# A minibinder against a fungal peptidyl-prolyl cis-trans isomerase

## The starting design and how it sits

The starting design is an 89-residue helical minibinder set against a peptidyl-prolyl cis-trans isomerase from leotiomyceta.

Target: MGKNNAKASGGDKKAKGNQKGGDAKGTDKGKMKGGQSINVRHILCEKFSKKEEALEKIRNGSKFDDVAREYSEDKARAGGSLGWKNKGDLDPSFEEVAYGLEESSTGKPVIGEAKTGFGYHIIMVEGRK

Starting binder: DEEEEYSEEDLEEFRKLVKSKPFRKAVRKLLKKAMKTIKSEDEEEIEKIAMKILRKLVKEGFFDSADYRLVKLLKKYIIKKLIKLLKSQ

Backbone model:
Amino acid sequence: MGKNNAKASGGDKKAKGNQKGGDAKGTDKGKMKGGQSINVRHILCEKFSKKEEALEKIRNGSKFDDVAREYSEDKARAGGSLGWKNKGDLDPSFEEVAYGLEESSTGKPVIGEAKTGFGYHIIMVEGRK
Amino acid sequence: DEEEEYSEEDLEEFRKLVKSKPFRKAVRKLLKKAMKTIKSEDEEEIEKIAMKILRKLVKEGFFDSADYRLVKLLKKYIIKKLIKLLKSQ
Repeated sequence: MGKNNAKASGGDKKAKGNQKGGDAKGTDKGKMKGGQSINVRHILCEKFSKKEEALEKIRNGSKFDDVAREYSEDKARAGGSLGWKNKGDLDPSFEEVAYGLEESSTGKPVIGEAKTGFGYHIIMVEGRK
Repeated sequence: DEEEEYSEEDLEEFRKLVKSKPFRKAVRKLLKKAMKTIKSEDEEEIEKIAMKILRKLVKEGFFDSADYRLVKLLKKYIIKKLIKLLKSQ
């Protein structure tokens, strides 16, 4: 039933798992691999050279959250933690990178980089659900 | 392109922030400073100034730089204030 709403039958059903009934939060908007929410950290630097310095520290084995406390211009005191985010919550450039990253820990981070109007971001993902 | 949809939680977060006295004070100070350097109602210049203000607000801990929907709401808010101030000169 078209615009009609329709949907009586679940899913159409977008899913497998059939209908889980509770689809609540619009978590179906992004068809990424696996979970729709990510637990993300980042380091924001307006200047490229500062971002490169932070990146070098990470390559030399410093923990991501320690580098964020020293270098990040956003959430430094939280070690760069942005917490759990849903698809659509994050800047598109940032989000594209973040959803493509494997889960990792601050001691062995798998990182990506993005640029937004705020500057240069170094990004890692700690969890997916 | 469809209009961006904001959840009630996003709107509530935005309203709570812009009504808070610390935020309003910070914005007023930053707007006053920006008005000393802004030279025209050029759209690109106004947007650059708004982003400069937003970066300072992020540094002060008012909101997350990667929070796309809140940032979009705040950017519009700051731009509106800049335009209003320019028209009152």

The binder meets the target with helix 3, helix 4 and the loop between them. Its M51, L54, R55, V58, S65 and V71 gather around the target's F118, while the backbones of its A66 and Y68 hydrogen-bond to those of the target's D91 and D89.

All structures and outcomes here come from computational prediction, not measurement. Each variant is compared with the parent sequence, the best design up to that point.

## The helices around F118

Y68F removes the hydroxyl from a helix 4 tyrosine that rests against the target's L90, D91 and P92. The swap is predicted to be harmless but no help, and the parent sequence stays. Phenylalanine keeps these contacts and the backbone bond to D89, so the hydroxyl seems dispensable.

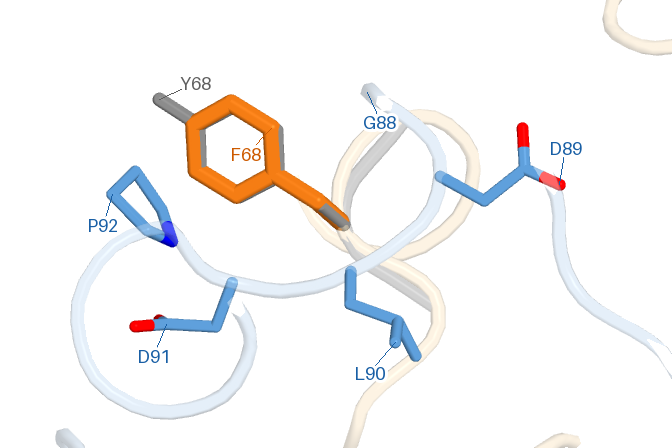
Y68F beside the target's D89 to P92, with the old side chain gray, the new one orange and target residues blue. Dashes in these pictures mark polar contacts in a single prediction; the discussion ignores those that don't recur across predictions.

R55F replaces a helix 3 arginine that touches the target's F118, salt-bridges to E46 and hydrogen-bonds to the G117 backbone. Predicted affinity falls. The ring reaches the target's L44, E46, E73 and F118, but these contacts apparently cannot make up for the lost polar bonds.

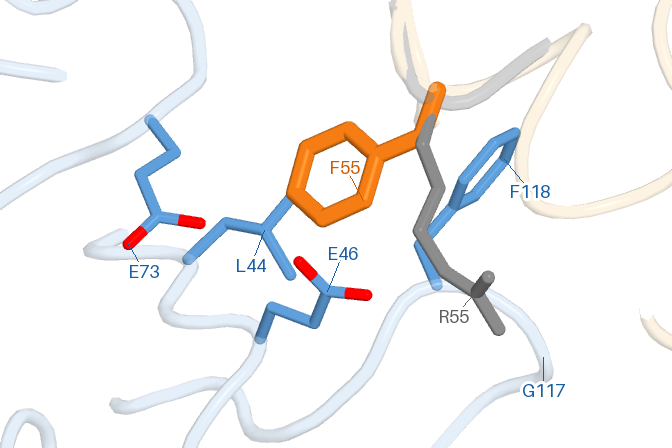
R55F among the target's L44, E46, E73, G117 and F118.

V58Y + R69H alters a helix 3 valine lying against the target's D74 and F118, and a helix 4 arginine bonded to its D89 and G88 backbone. The variant scores far below the parent sequence. No reliable placement emerges, and the two swaps' effects cannot be separated.

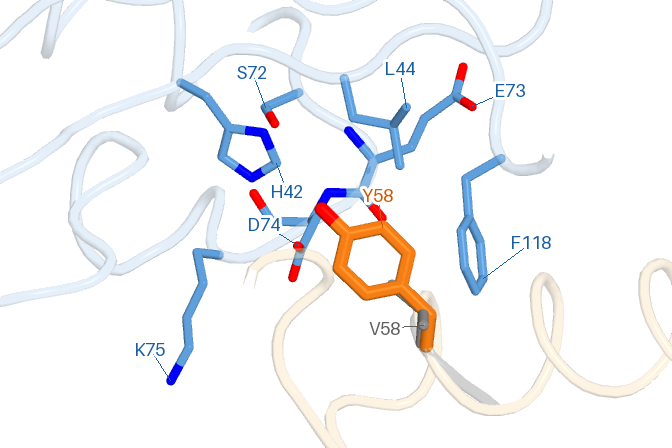
V58Y near the target's D74 and F118, with the variant laid onto the earlier pose.

V58L lengthens that valine, next to the target's D74 and F118, by one carbon. Predicted binding is weaker. Leucine keeps both neighbors and the binder's F63 gains contact with F118, so the contacts do not explain the loss; the fit may simply be tight.

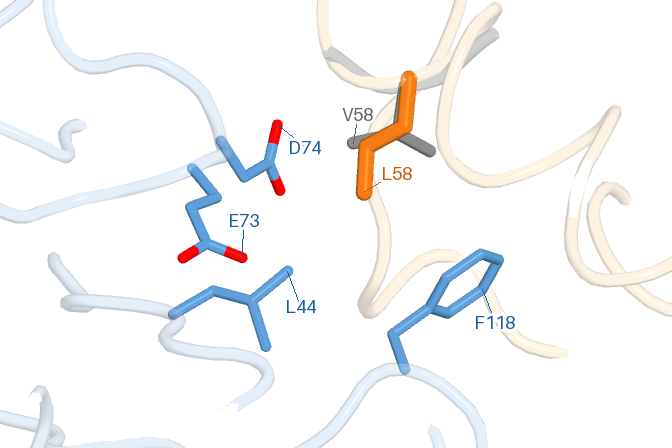
V58L beside the target's D74 and F118.

## The loop at D74 and its flanking helices

S65I replaces a loop serine that touches the target's F118 and hydrogen-bonds to D74 through both side chain and backbone. This is predicted to destabilize the complex. Isoleucine adds contact with the target's H42 and L44 but loses the bonds to D74, probably the costlier change.

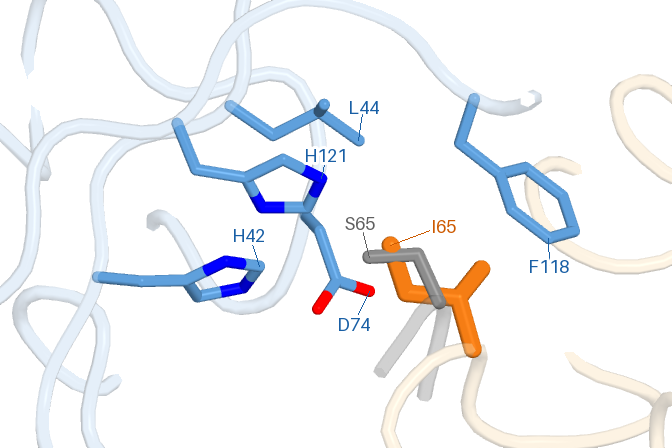
S65I among the target's H42, L44, D74 and F118.

R55Y + V58K changes both the arginine paired with the target's E46 and the valine against D74 and F118. Predicted affinity falls steeply. Both new residues touch F118 and hydrogen-bond to the target's E73, the lysine to its backbone. The bonds to E46 and G117 vanish, which likely contributes.

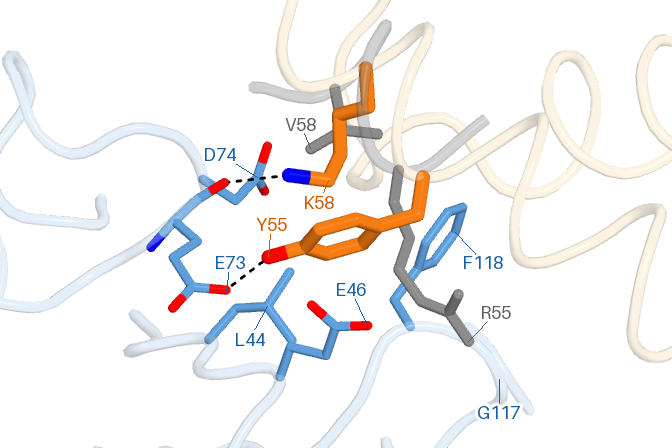
R55Y + V58K near the target's E46, E73, D74 and F118.

S65N + R69Q puts amides in place of the serine bonded to the target's D74 and the arginine bonded to G88 and D89. The pair is predicted to be very harmful. The binder's position becomes uncertain, perhaps because two polar anchors are disturbed together.

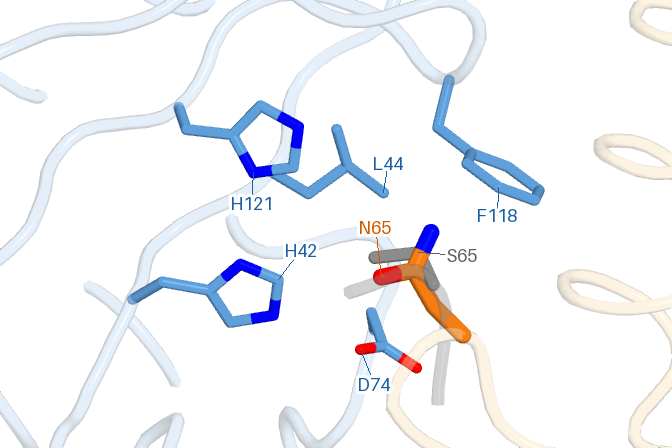
S65N near the target's H42, D74 and F118.

S65Y places a large ring where serine bonds to the target's D74. It scores below the parent sequence. Tyrosine reaches the target's H42, D91, F94, T116, F118 and H121, yet this broader contact seems a poor trade for the D74 bonds.

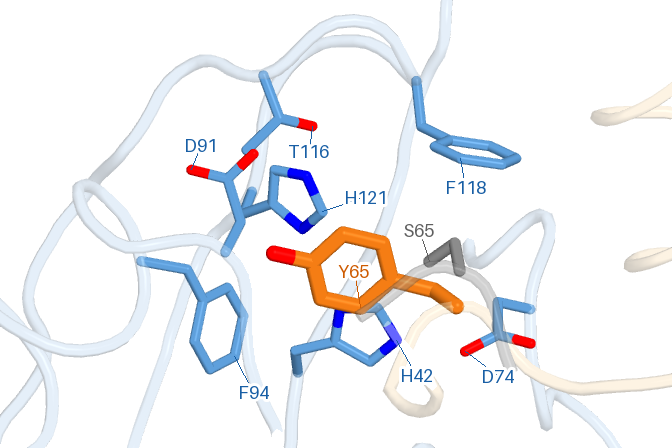
S65Y among the target's H42, D74, F94, F118 and H121.

V71L enlarges a helix 4 valine touching the target's F118. Predicted binding weakens. Leucine touches the same ring and nothing new, leaving the cause unclear.

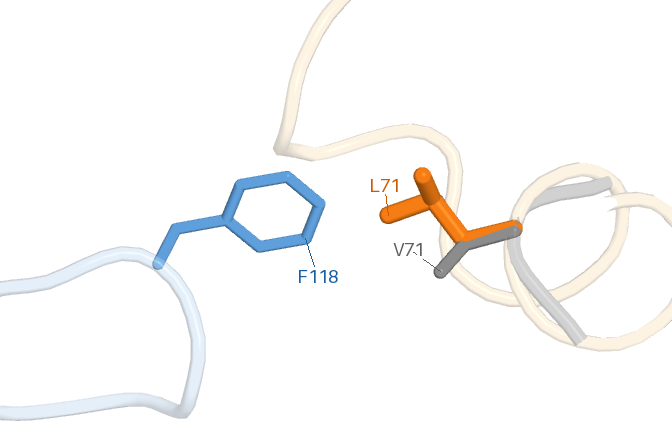
V71L beside the target's F118, with the old binder laid onto the new pose.

## The K75 and K85 edge and the neighboring core

E44K + D64E pairs a helix 3 position that has no steady target contact with a loop aspartate. That aspartate salt-bridges to the target's K75 and K85 and touches L82, but lies near the like-charged D74. The pair is predicted to stabilize the complex and becomes the parent sequence. Glutamate keeps both bridges, rests against K75 and no longer sits close to D74, plausibly easing repulsion. The binder's K44 also makes no steady contact, but neither swap is tested alone, so the credit stays shared.

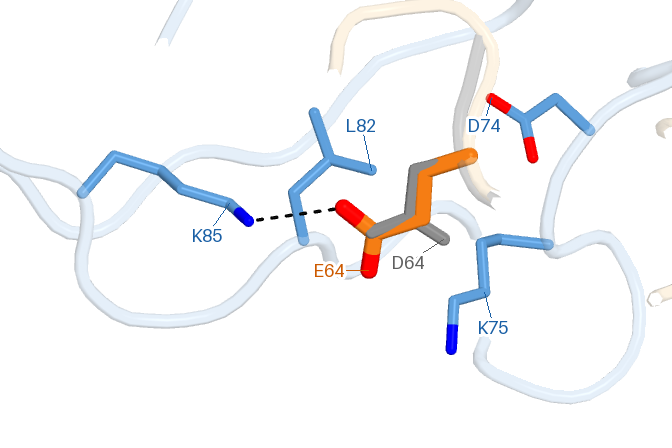
D64E among the target's D74, K75, L82 and K85.

V58K, now alone, puts a long charged chain where valine meets the target's D74 and F118. Predicted binding is much weaker. Lysine reaches the target's L44 and E73 backbone, while the binder's E64 loses K85 and L82, and its R55 loses a bond to the F118 backbone. Fitting the lysine seems to unsettle the surrounding interface.

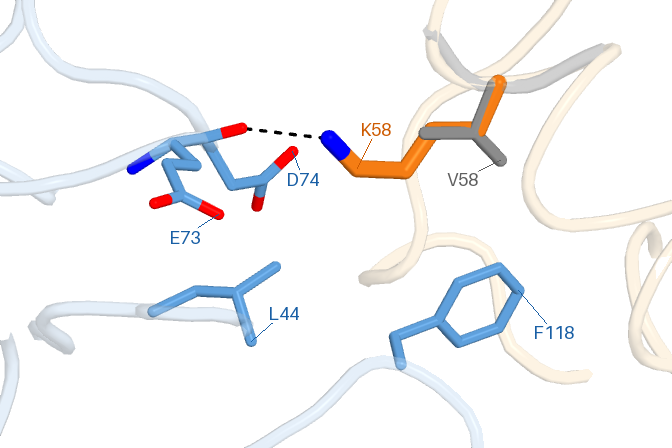
V58K near the target's L44, E73 and F118, with the old binder laid onto the new pose.

F63L + E64R changes a loop phenylalanine that grazes the target's D74 and F118, and the glutamate bridging K75 and K85. The variant is predicted to destabilize the complex severely. Leucine makes no steady contact, and arginine brings positive charge up to both lysines. Repulsion is a likely contributor, even though the binder's D67 picks up a bridge to K85.

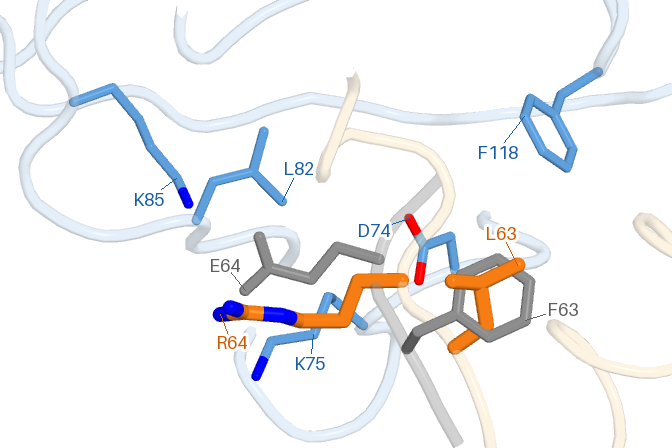
F63L + E64R near the target's D74, K75, K85 and F118.

## The D74 and F118 site

V58L returns in the updated parent sequence, again replacing the valine against the target's D74 and F118. This time predicted affinity drops sharply. The contacts look unchanged, so a tight fit remains only a guess.

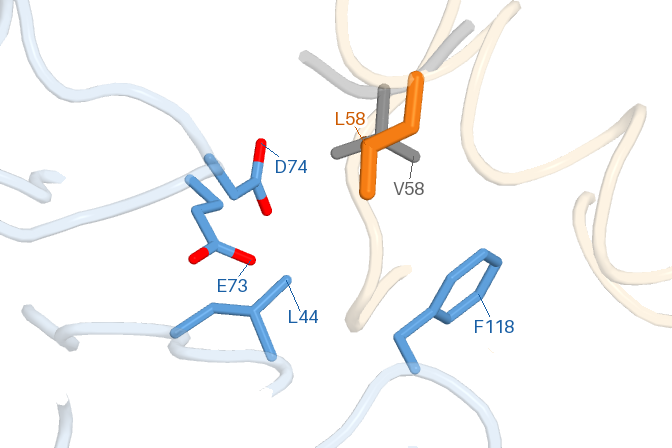
V58L beside the target's E73, D74 and F118.

S65N alone replaces the serine bonded to the target's D74 with a larger polar residue. It scores far below the parent sequence. The model cannot place the binder reliably, which suggests that polarity is not enough and serine's size matters.

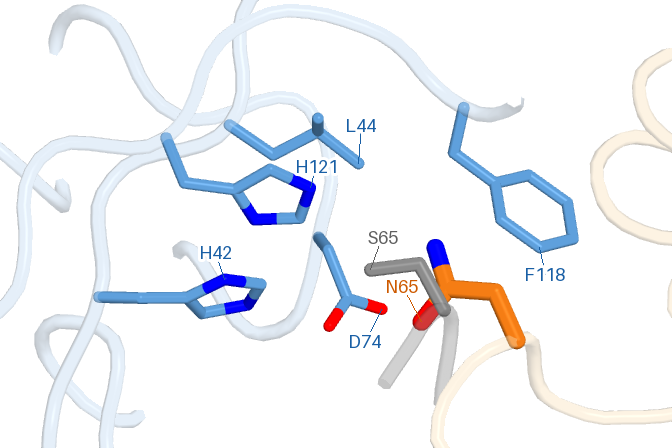
S65N near the target's D74, F118 and H121.

S65Y is repeated in this background, removing the serine that holds the target's D74. It is predicted to be very harmful. Tyrosine meets the target's H42, F118 and H121, and the binder shifts, apparently to make room. Its R55 loses G117, its V58 loses F118 and its E64 loses L82.

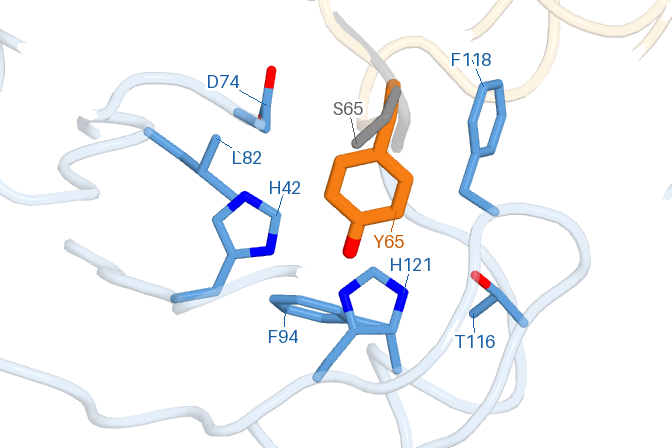
S65Y near the target's H42, F118 and H121, with the old binder laid onto the new pose.

V58S + S65R shrinks the valine and enlarges the serine, both of which touch the target's D74 and F118. Predicted binding is far weaker. No dependable arrangement is found, so there are no contacts to show which swap matters more.

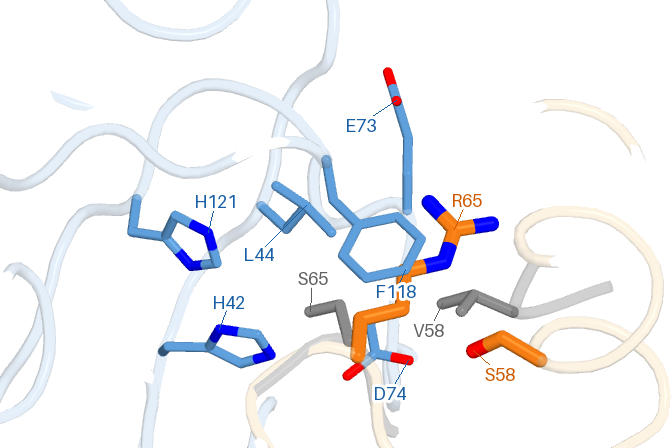
V58S + S65R near the target's E73, D74 and F118.

## The D89 to P92 loop and helix 3

Y68K replaces the tyrosine lying along the target's L90, D91 and P92. Predicted affinity rises, and the swap joins the parent sequence. Lysine keeps the backbone bond to D89 and the L90 contact while giving up D91 and P92. Positive charge may suit this acidic loop, though no salt bridge appears.

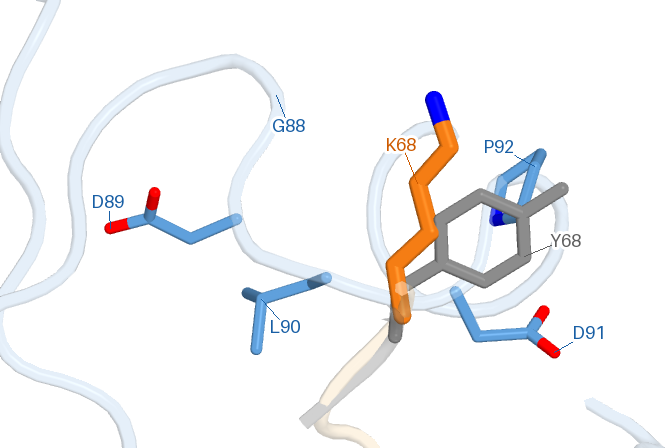
Y68K beside the target's D89, L90, D91 and P92.

V58Y alone puts a ring in place of the valine against the target's D74 and F118. The variant scores far below the parent sequence. The binder's placement is again unresolved, consistent with too little room for tyrosine.

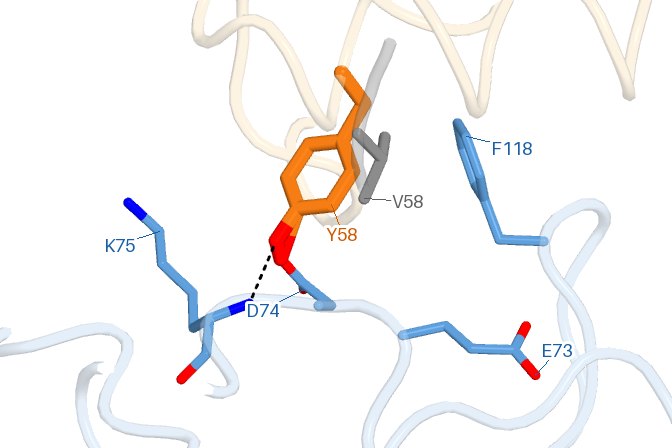
V58Y near the target's D74, K75 and F118.

K68M exchanges the lysine, which touches the target's L90 and bonds through its backbone to D89, for an uncharged chain of similar length. Predicted binding is weaker, so lysine stays. Methionine keeps those contacts and adds P92, but the binder shifts. The result supports the idea that charge is what helps here.

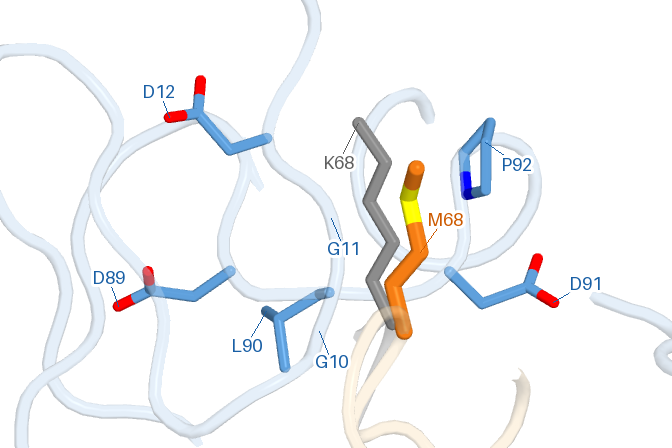
K68M beside the target's D89 to P92, with the old binder laid onto the new pose.

## What the target wants

The best design carries E44K + D64E + Y68K. It scores far above the start, and its interface is predicted with confidence.

Final binder: DEEEEYSEEDLEEFRKLVKSKPFRKAVRKLLKKAMKTIKSEDEKEIEKIAMKILRKLVKEGFFESADKRLVKLLKKYIIKKLIKLLKSQ

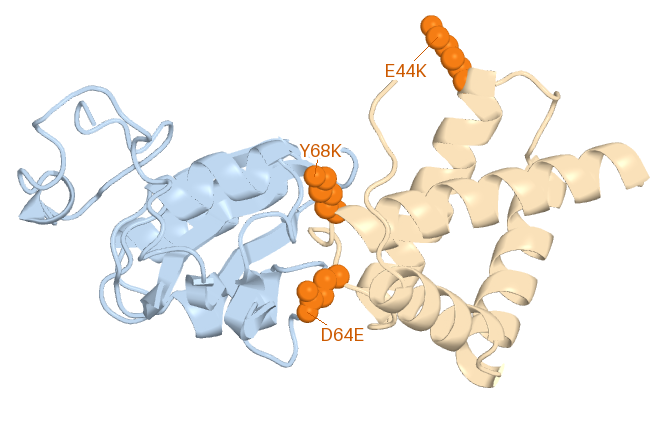
The final complex, with the target pale blue, the binder pale orange and the changed side chains as orange spheres.

The predictions favor a close-fitting, largely hydrophobic collar around the target's F118, formed by the binder's M51, L54, V58, F63 and V71. Valine is preferred at 58, where leucine, lysine and tyrosine all score lower, and it beats leucine at 71.

Around that core, they favor matched polar partners. Binder position 55 suits arginine, for the target's E46 and nearby backbone, and 65 suits a small serine bonded to D74. An acid at 64 faces the target's K75 and K85, with glutamate favored alongside the binder's E44K. Lysine is preferred at 68, beside the target's acidic loop. The binder's A66 and K68 hold that loop through backbone bonds, and its R69 bridges to D89, although R69 is never changed alone.

The changes to avoid, by these predictions, are extra bulk at binder positions 58 and 65, an aromatic ring at 55 and, probably, positive charge at 64. Touching more of the target does not appear to repay the loss of a well-placed hydrogen bond or salt bridge.